# Mutating a minibinder against a bacterial nuclear transport factor 2 family protein

The target was a bacterial nuclear transport factor 2 family protein.

Target sequence: MMKKFLLALIFCGLAGAGAQAQDNPYAEDHESVDALLTALYEVISGPQGYERDWDRFRAMFVEGARLMPTGTNPETGVTGMRVWSPDDYASFAGERLMGMGFYETELHRETDSYGPIMHVFSTYESRHDPSEEPFVRGINSIQLLNDGERWWIVSIYWFGETEAHPIPKQYGGE

Starting binder: DDLQDEEYLWFFDYLIFLSFLFSKGLSSKYSSEEKKFMWRVFREYLENGGDPFNFDEFMDYFEERRLKR

Computed backbone of the complex, before any changes:
Amino acid sequence: MMKKFLLALIFCGLAGAGAQAQDNPYAEDHESVDALLTALYEVISGPQGYERDWDRFRAMFVEGARLMPTGTNPETGVTGMRVWSPDDYASFAGERLMGMGFYETELHRETDSYGPIMHVFSTYESRHDPSEEPFVRGINSIQLLNDGERWWIVSIYWFGETEAHPIPKQYGGE
Amino acid sequence: DDLQDEEYLWFFDYLIFLSFLFSKGLSSKYSSEEKKFMWRVFREYLENGGDPFNFDEFMDYFEERRLKR
Repeated sequence: MMKKFLLALIFCGLAGAGAQAQDNPYAEDHESVDALLTALYEVISGPQGYERDWDRFRAMFVEGARLMPTGTNPETGVTGMRVWSPDDYASFAGERLMGMGFYETELHRETDSYGPIMHVFSTYESRHDPSEEPFVRGINSIQLLNDGERWWIVSIYWFGETEAHPIPKQYGGE
Repeated sequence: DDLQDEEYLWFFDYLIFLSFLFSKGLSSKYSSEEKKFMWRVFREYLENGGDPFNFDEFMDYFEERRLKR
């Protein structure tokens, strides 16, 4: 309880009492949905061998947030999902992303919101170098929360484009 | 631990496989069935300790398997 309360106080402190509140080095990432999603794509991007700022990545998510890759297993044809914490993603992605140049950017965004909650379909493209054509595309389905002080990512689940599931024009496809 | 199981990690292995297809100019060259076979061979290559980012080594490994098929 104290850790969760302290985390909430840290975030509220950035809004209310700068002299007596702990600084959040990532506060600018949380000021808008645009800033947060830009930071999400930036934090996982880099040249081969680049060590990502996984502290910045983890800071984007509420406690208990889920990252959930989905896919159709090419060998079996079975569509499934896994449930990862932000720590799980950082652990699984860390060395694998360093093995290549990997730059992910948003191609298109559709947003629905009601009060403090927001859903985003964020179409992404991934490149080995910013000057190259993308080698993959997909859609991140992102749930966000504005707690009155800052924007948070609640969950992300995603699916990579396949021949059977081309990205529709309405989400930035051809 | 289950979270470190190969089953949980195949999503990233598949991303690397797509990187391979793109980097070798093969993304449109093979049928869906040929890509499924190539993916099975990529999984085997990794299980045998192959370097996932040495695409030339994998290409050689794949050609040997294709010729034995």

Nothing was measured here: every structure and outcome is a computed prediction.

## Design 1

W39->Y + F53->N replaced two of the binder's aromatics: W39 lay against target P74 and E75, and F53 against target R96, G99 and M100. The predicted hold on the target was far looser. The complex could not be placed reliably, perhaps because both smaller side chains gave up nonpolar surface.

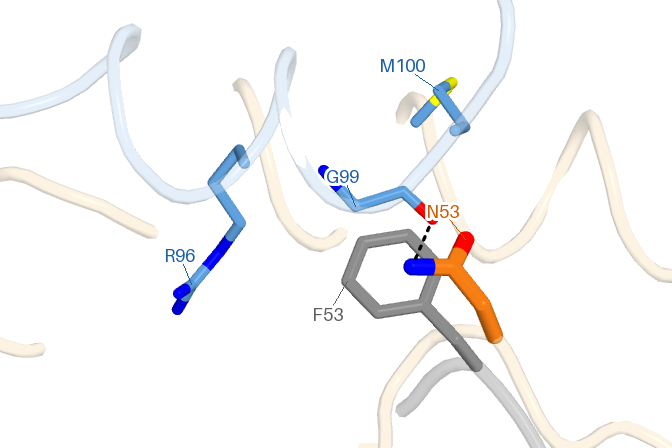
F53->N near target R96, G99 and M100, with the old side chain gray, the new one orange and target residues blue. Throughout, dashed lines are the polar contacts of just the one model drawn; the text follows the consensus of the predictions, so the two can differ.

## Design 2

F11->H + F22->I altered the binder's first helix, where F11 touched target P69, T70 and R82, and F22 met target H128 and E133 through F135. Predicted affinity worsened sharply. No dependable pose emerged; histidine may have been too polar, or isoleucine a poor substitute for a flat ring.

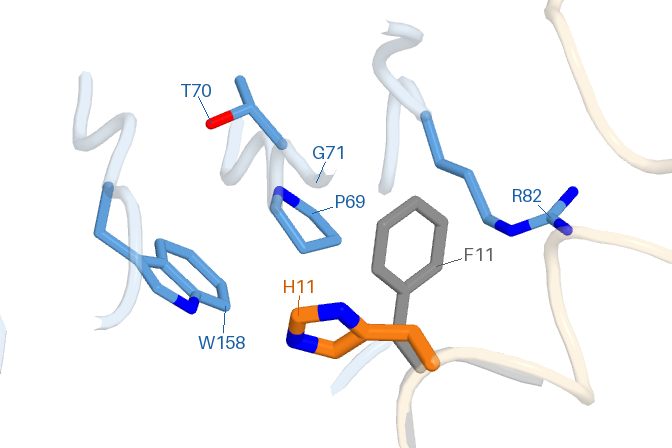
F11->H beside target P69, T70, R82 and W158.

## Design 3

L15->Y + L18->K changed a leucine resting on target M100, F102, F135 and V136, and another on V136. The binder was predicted to be looser than the baseline. Its placement was uncertain, but extra bulk and a charge plausibly suited this greasy patch poorly.

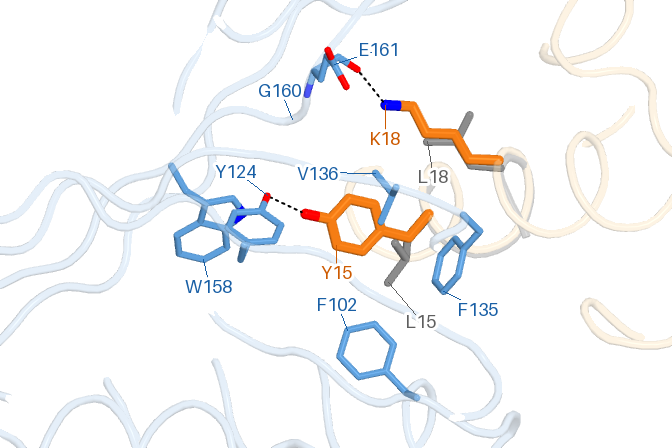
L15->Y + L18->K near target F102, F135 and V136.

## Design 4

F11->Y + L67->A added a hydroxyl to the ring facing target P69, T70 and R82, and shortened a third-helix residue with no lasting target contact. The modeled complex suggested tighter binding, and this became the baseline.

Y11 kept target P69 and now met W84 and W158, while A67 stayed off the interface. Binder W10 gained target R82, F12 gained L97, and D13 formed a salt bridge with R96. Tyrosine settling against two tryptophans seemed the likelier cause, though neither mutation was tested alone.

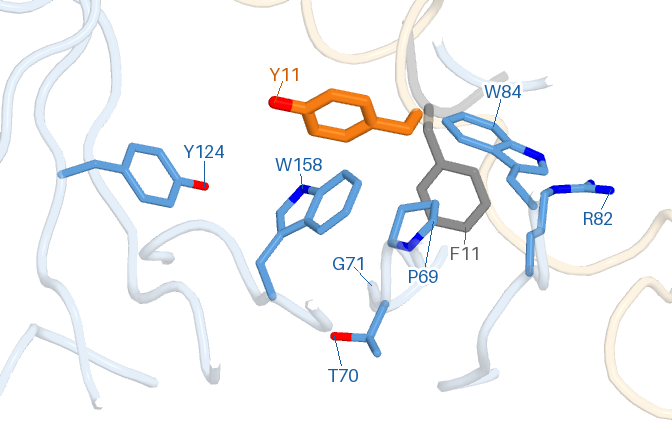
F11->Y among target P69, W84 and W158.

## Design 5

W39->Y + F53->N returned on the new baseline, where W39 touched only target P74 and F53 still covered R96, G99 and M100. Predicted binding was far inferior. The pose was again unresolved, so the previous gains evidently could not compensate.

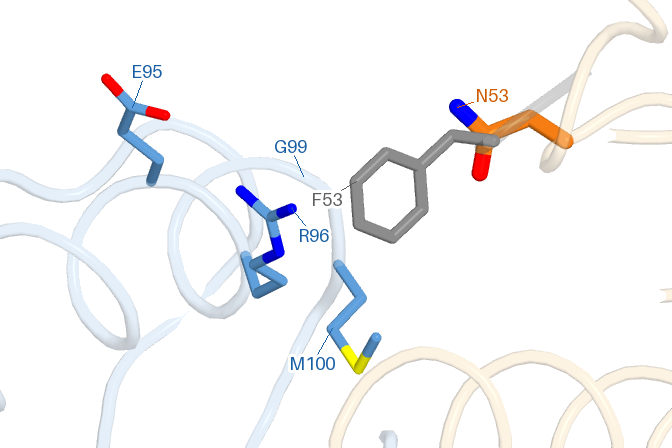
F53->N beside target R96, G99 and M100.

## Design 6

Q4->E + W10->Y changed the binder's N-terminal loop, where Q4 grazed target R82 and W10 leaned on it. The predicted hold tightened, making this the baseline.

Neither new residue did much directly: E4 had no persistent contact and Y10 only brushed R82. Instead the binder shifted, its E6 hydrogen bonding to target N73 and its Y8 reaching P69, while Y14 left target P74 and L15 left F135 and V136. Better seating of the loop may have outweighed those losses.

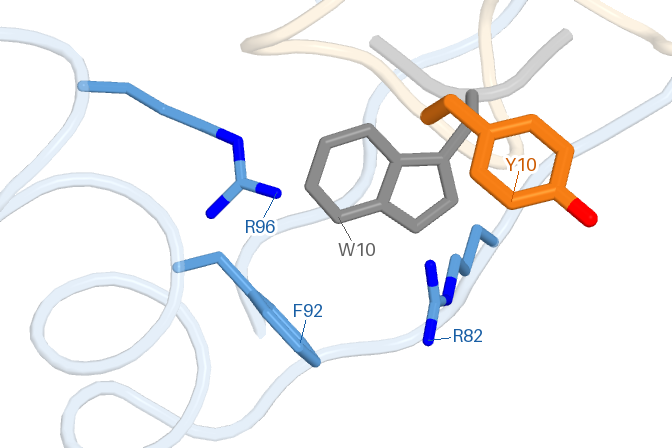
W10->Y with target R82, F92 and R96.

## Design 7

E4->D + S23->K involved two binder positions without stable target contacts. Predicted affinity was essentially maintained, and the baseline stood. D4 remained free and K23 reached target H128, a peripheral contact that apparently added little.

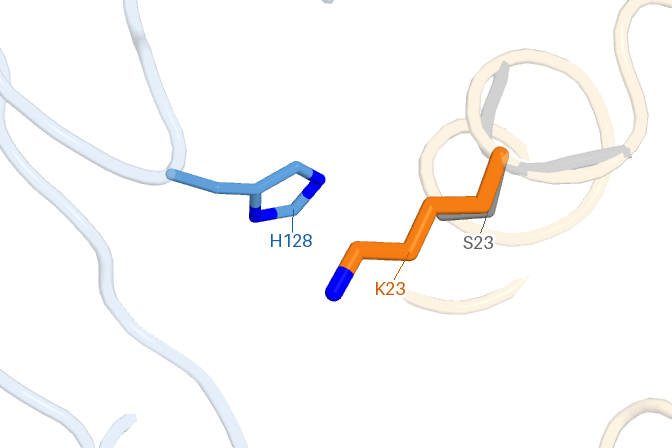
S23->K next to target H128.

## Design 8

I16->F + W39->Y enlarged a residue lying on target R96 and shrank one that no longer held the target. The binder came out far looser than the baseline in the prediction. There was no trustworthy pose to explain why, although W39 might have been supporting the binder's own fold.

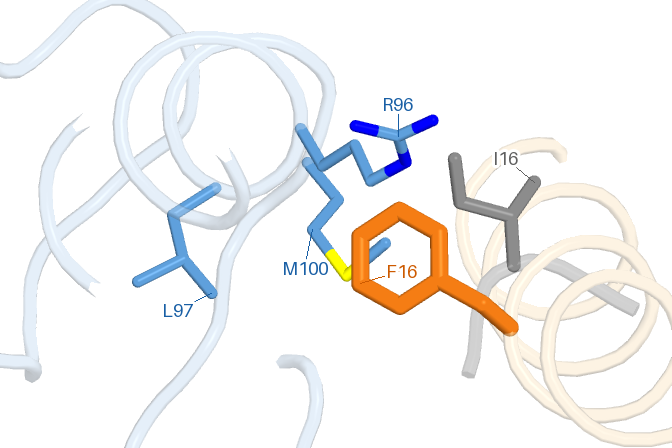
I16->F near target R96, L97 and M100.

## Design 9

L9->F + I16->F put rings at L9, whose backbone hydrogen bonded to target R82, and at I16, against target R96. The model suggested looser binding.

F16 touched target R96 and M100, and binder Y14 and L15 gained contacts, but F9 disengaged. Binder E6 also lost target N73, and Y8 lost T70. Loosening the loop probably cost more than the helix gained.

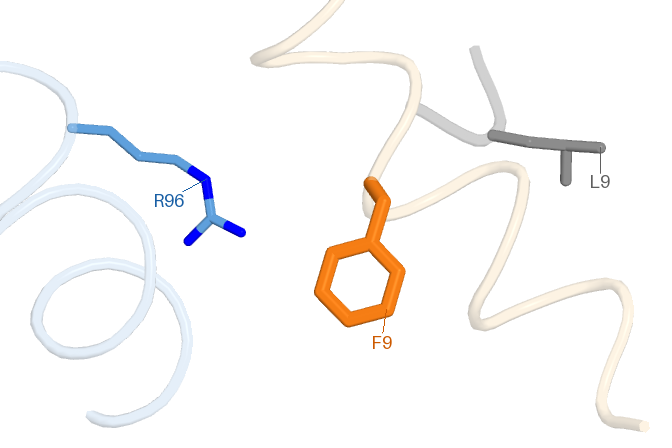
L9->F with target R96, the old binder laid onto the new pose.

## Design 10

L9->F + W39->Y again replaced the leucine whose backbone bonded to target R82, this time alongside the disengaged tryptophan. Against the baseline, predicted binding was inferior.

F9 lay along target T70, G71 and T72, and Y39 reached P74, but the R82 bond disappeared, as did binder E6's contact with target N73 and Y8's with P69. Both F9 designs thus lost the same hydrogen bonds, suggesting that the ring displaced the loop.

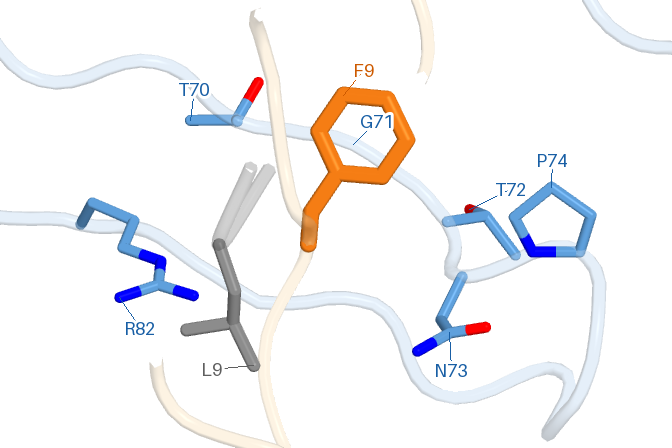
L9->F beside target T70, G71, T72 and R82.

## Design 11

S19->T + S32->M replaced two binder serines: S19 hydrogen bonded to target H128 and touched F135, while S32 sat against target P74. The predicted hold loosened.

T19 kept the hydrogen bond but lost F135, M32 stayed on P74, and binder F22 lost target E133. Threonine's extra methyl may have crowded a snug site, though methionine could have contributed.

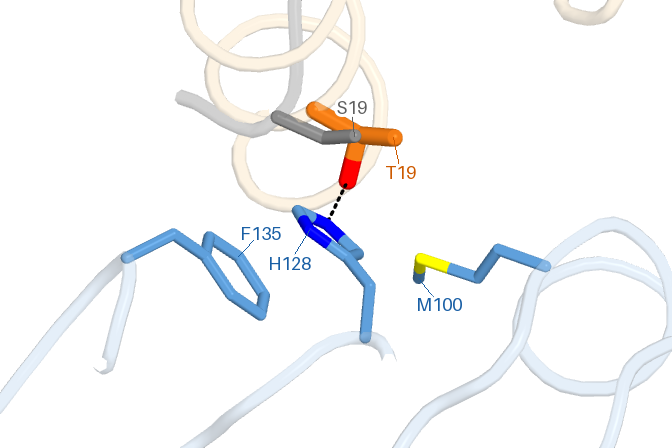
S19->T near target M100, H128 and F135.

## Design 12

Y10->D + D13->Q replaced a ring skimming target R82 and the aspartate paired with target R96. Predicted affinity was about the same, so the baseline was kept.

D10 still skimmed R82, but neutral Q13 lost the salt bridge. Binder E6 and Y8 gave up some contacts, while new backbone hydrogen bonds linked binder D5 to target R82, and E6 and E7 to N73. These may have offset the losses.

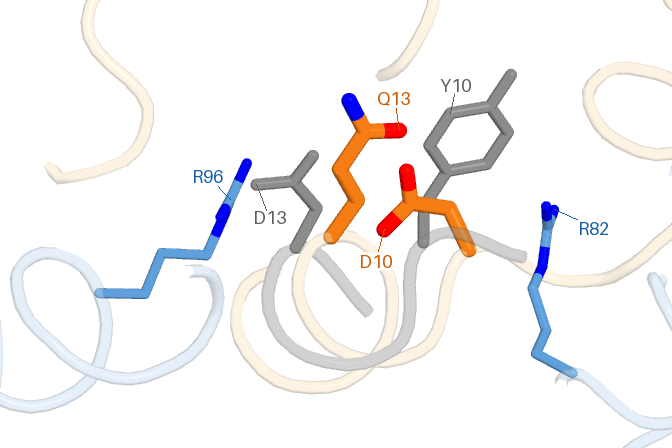
Y10->D + D13->Q with target R82 and R96.

## Design 13

E6->K + F12->L reversed the charge of the residue bonded to target N73 and shrank the one nestled among target W84, Y89, F92, A93, R96 and L97. The binder was predicted to be much looser than the baseline.

The pose moved. K6 only grazed target R82, L12 no longer reached Y89 or L97, and binder Y8 left target P69 through G71. New contacts, including a salt bridge from binder K35 to target E163, apparently could not offset an underfilled pocket and a displaced loop.

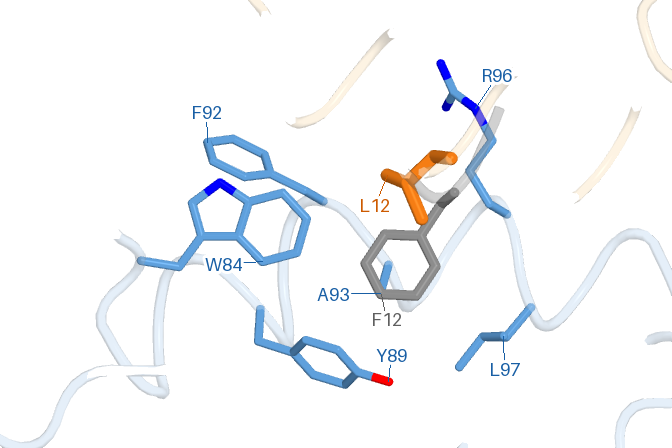
F12->L among target W84, Y89, F92 and L97.

## Design 14

Y10->W + I16->N restored tryptophan where tyrosine brushed target R82 and made the residue on target R96 polar. The model suggested much looser binding and gave no reliable pose. Since earlier designs had docked with W10, suspicion fell on asparagine, which favors helices poorly and offers little to arginine's aliphatic stem.

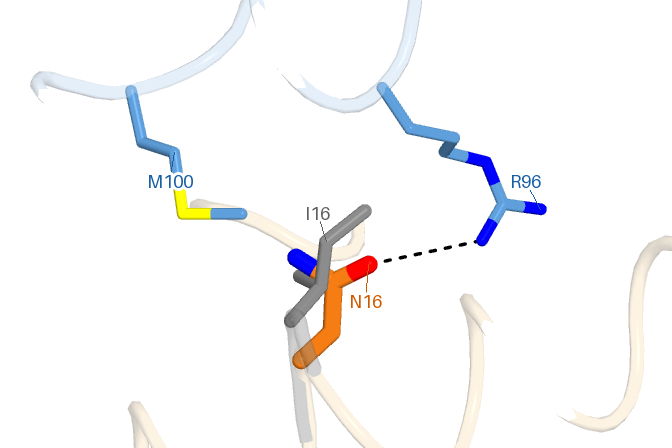
I16->N near target R96 and M100.

## Design 15

F12->Q + L18->Q put amides at F12, in the target's pocket around W84 and F92, and at L18, on target F135 and V136. Predicted binding was far inferior to the baseline. The binder could not be placed with confidence, plausibly because both sites needed nonpolar partners.

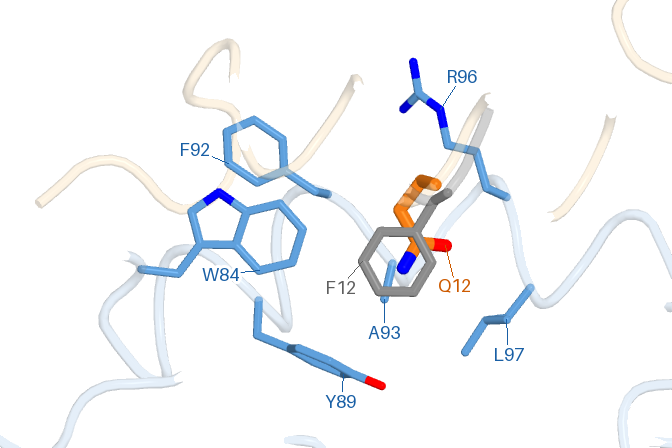
F12->Q among target W84, Y89 and F92, the variant laid onto the earlier design's pose.

## What the target wants

Design 6 was the best overall, carrying Q4->E, W10->Y, F11->Y and L67->A. It had a confidently modeled interface and was predicted to bind far better than the start.

Final binder: DDLEDEEYLYYFDYLIFLSFLFSKGLSSKYSSEEKKFMWRVFREYLENGGDPFNFDEFMDYFEERRAKR

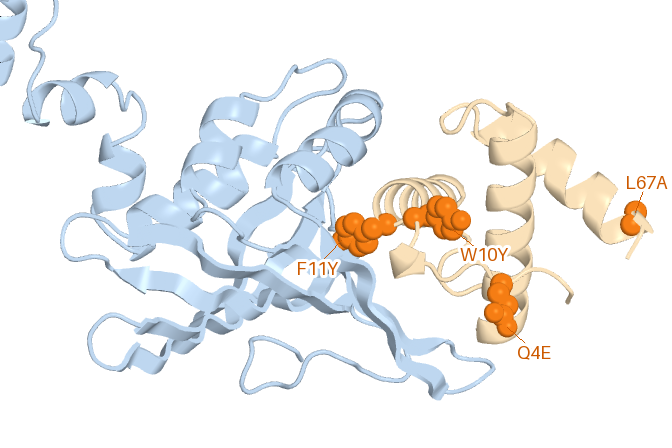
The final complex, with the target pale blue, the binder pale orange and side chains that differ from the start as orange spheres.

Mutations came in pairs, so preferences at single positions remain inferences. The predictions favored an aromatic core on the binder's first helix: Y11 packing on target P69, W84 and W158 and hydrogen bonding to W158, with F12 filling the pocket around target W84, Y89 and F92. Around it they favored aliphatic L15, I16 and L18 against target F102, R96 and F135/V136 respectively, a small S19 bonded to target H128, and phenylalanines at 22 and 53 covering target F135 and M100.

They also favored a closely seated N-terminal loop, with binder Y8 along target P69 through G71 and hydrogen bonds to target N73 and R82. Binder positions 4, 10, 13 and 23 looked more forgiving. The predictions argued against polar or smaller replacements in the nonpolar core, phenylalanine at 9 or 16, and tyrosine at 39, which appeared only in designs that fared worse.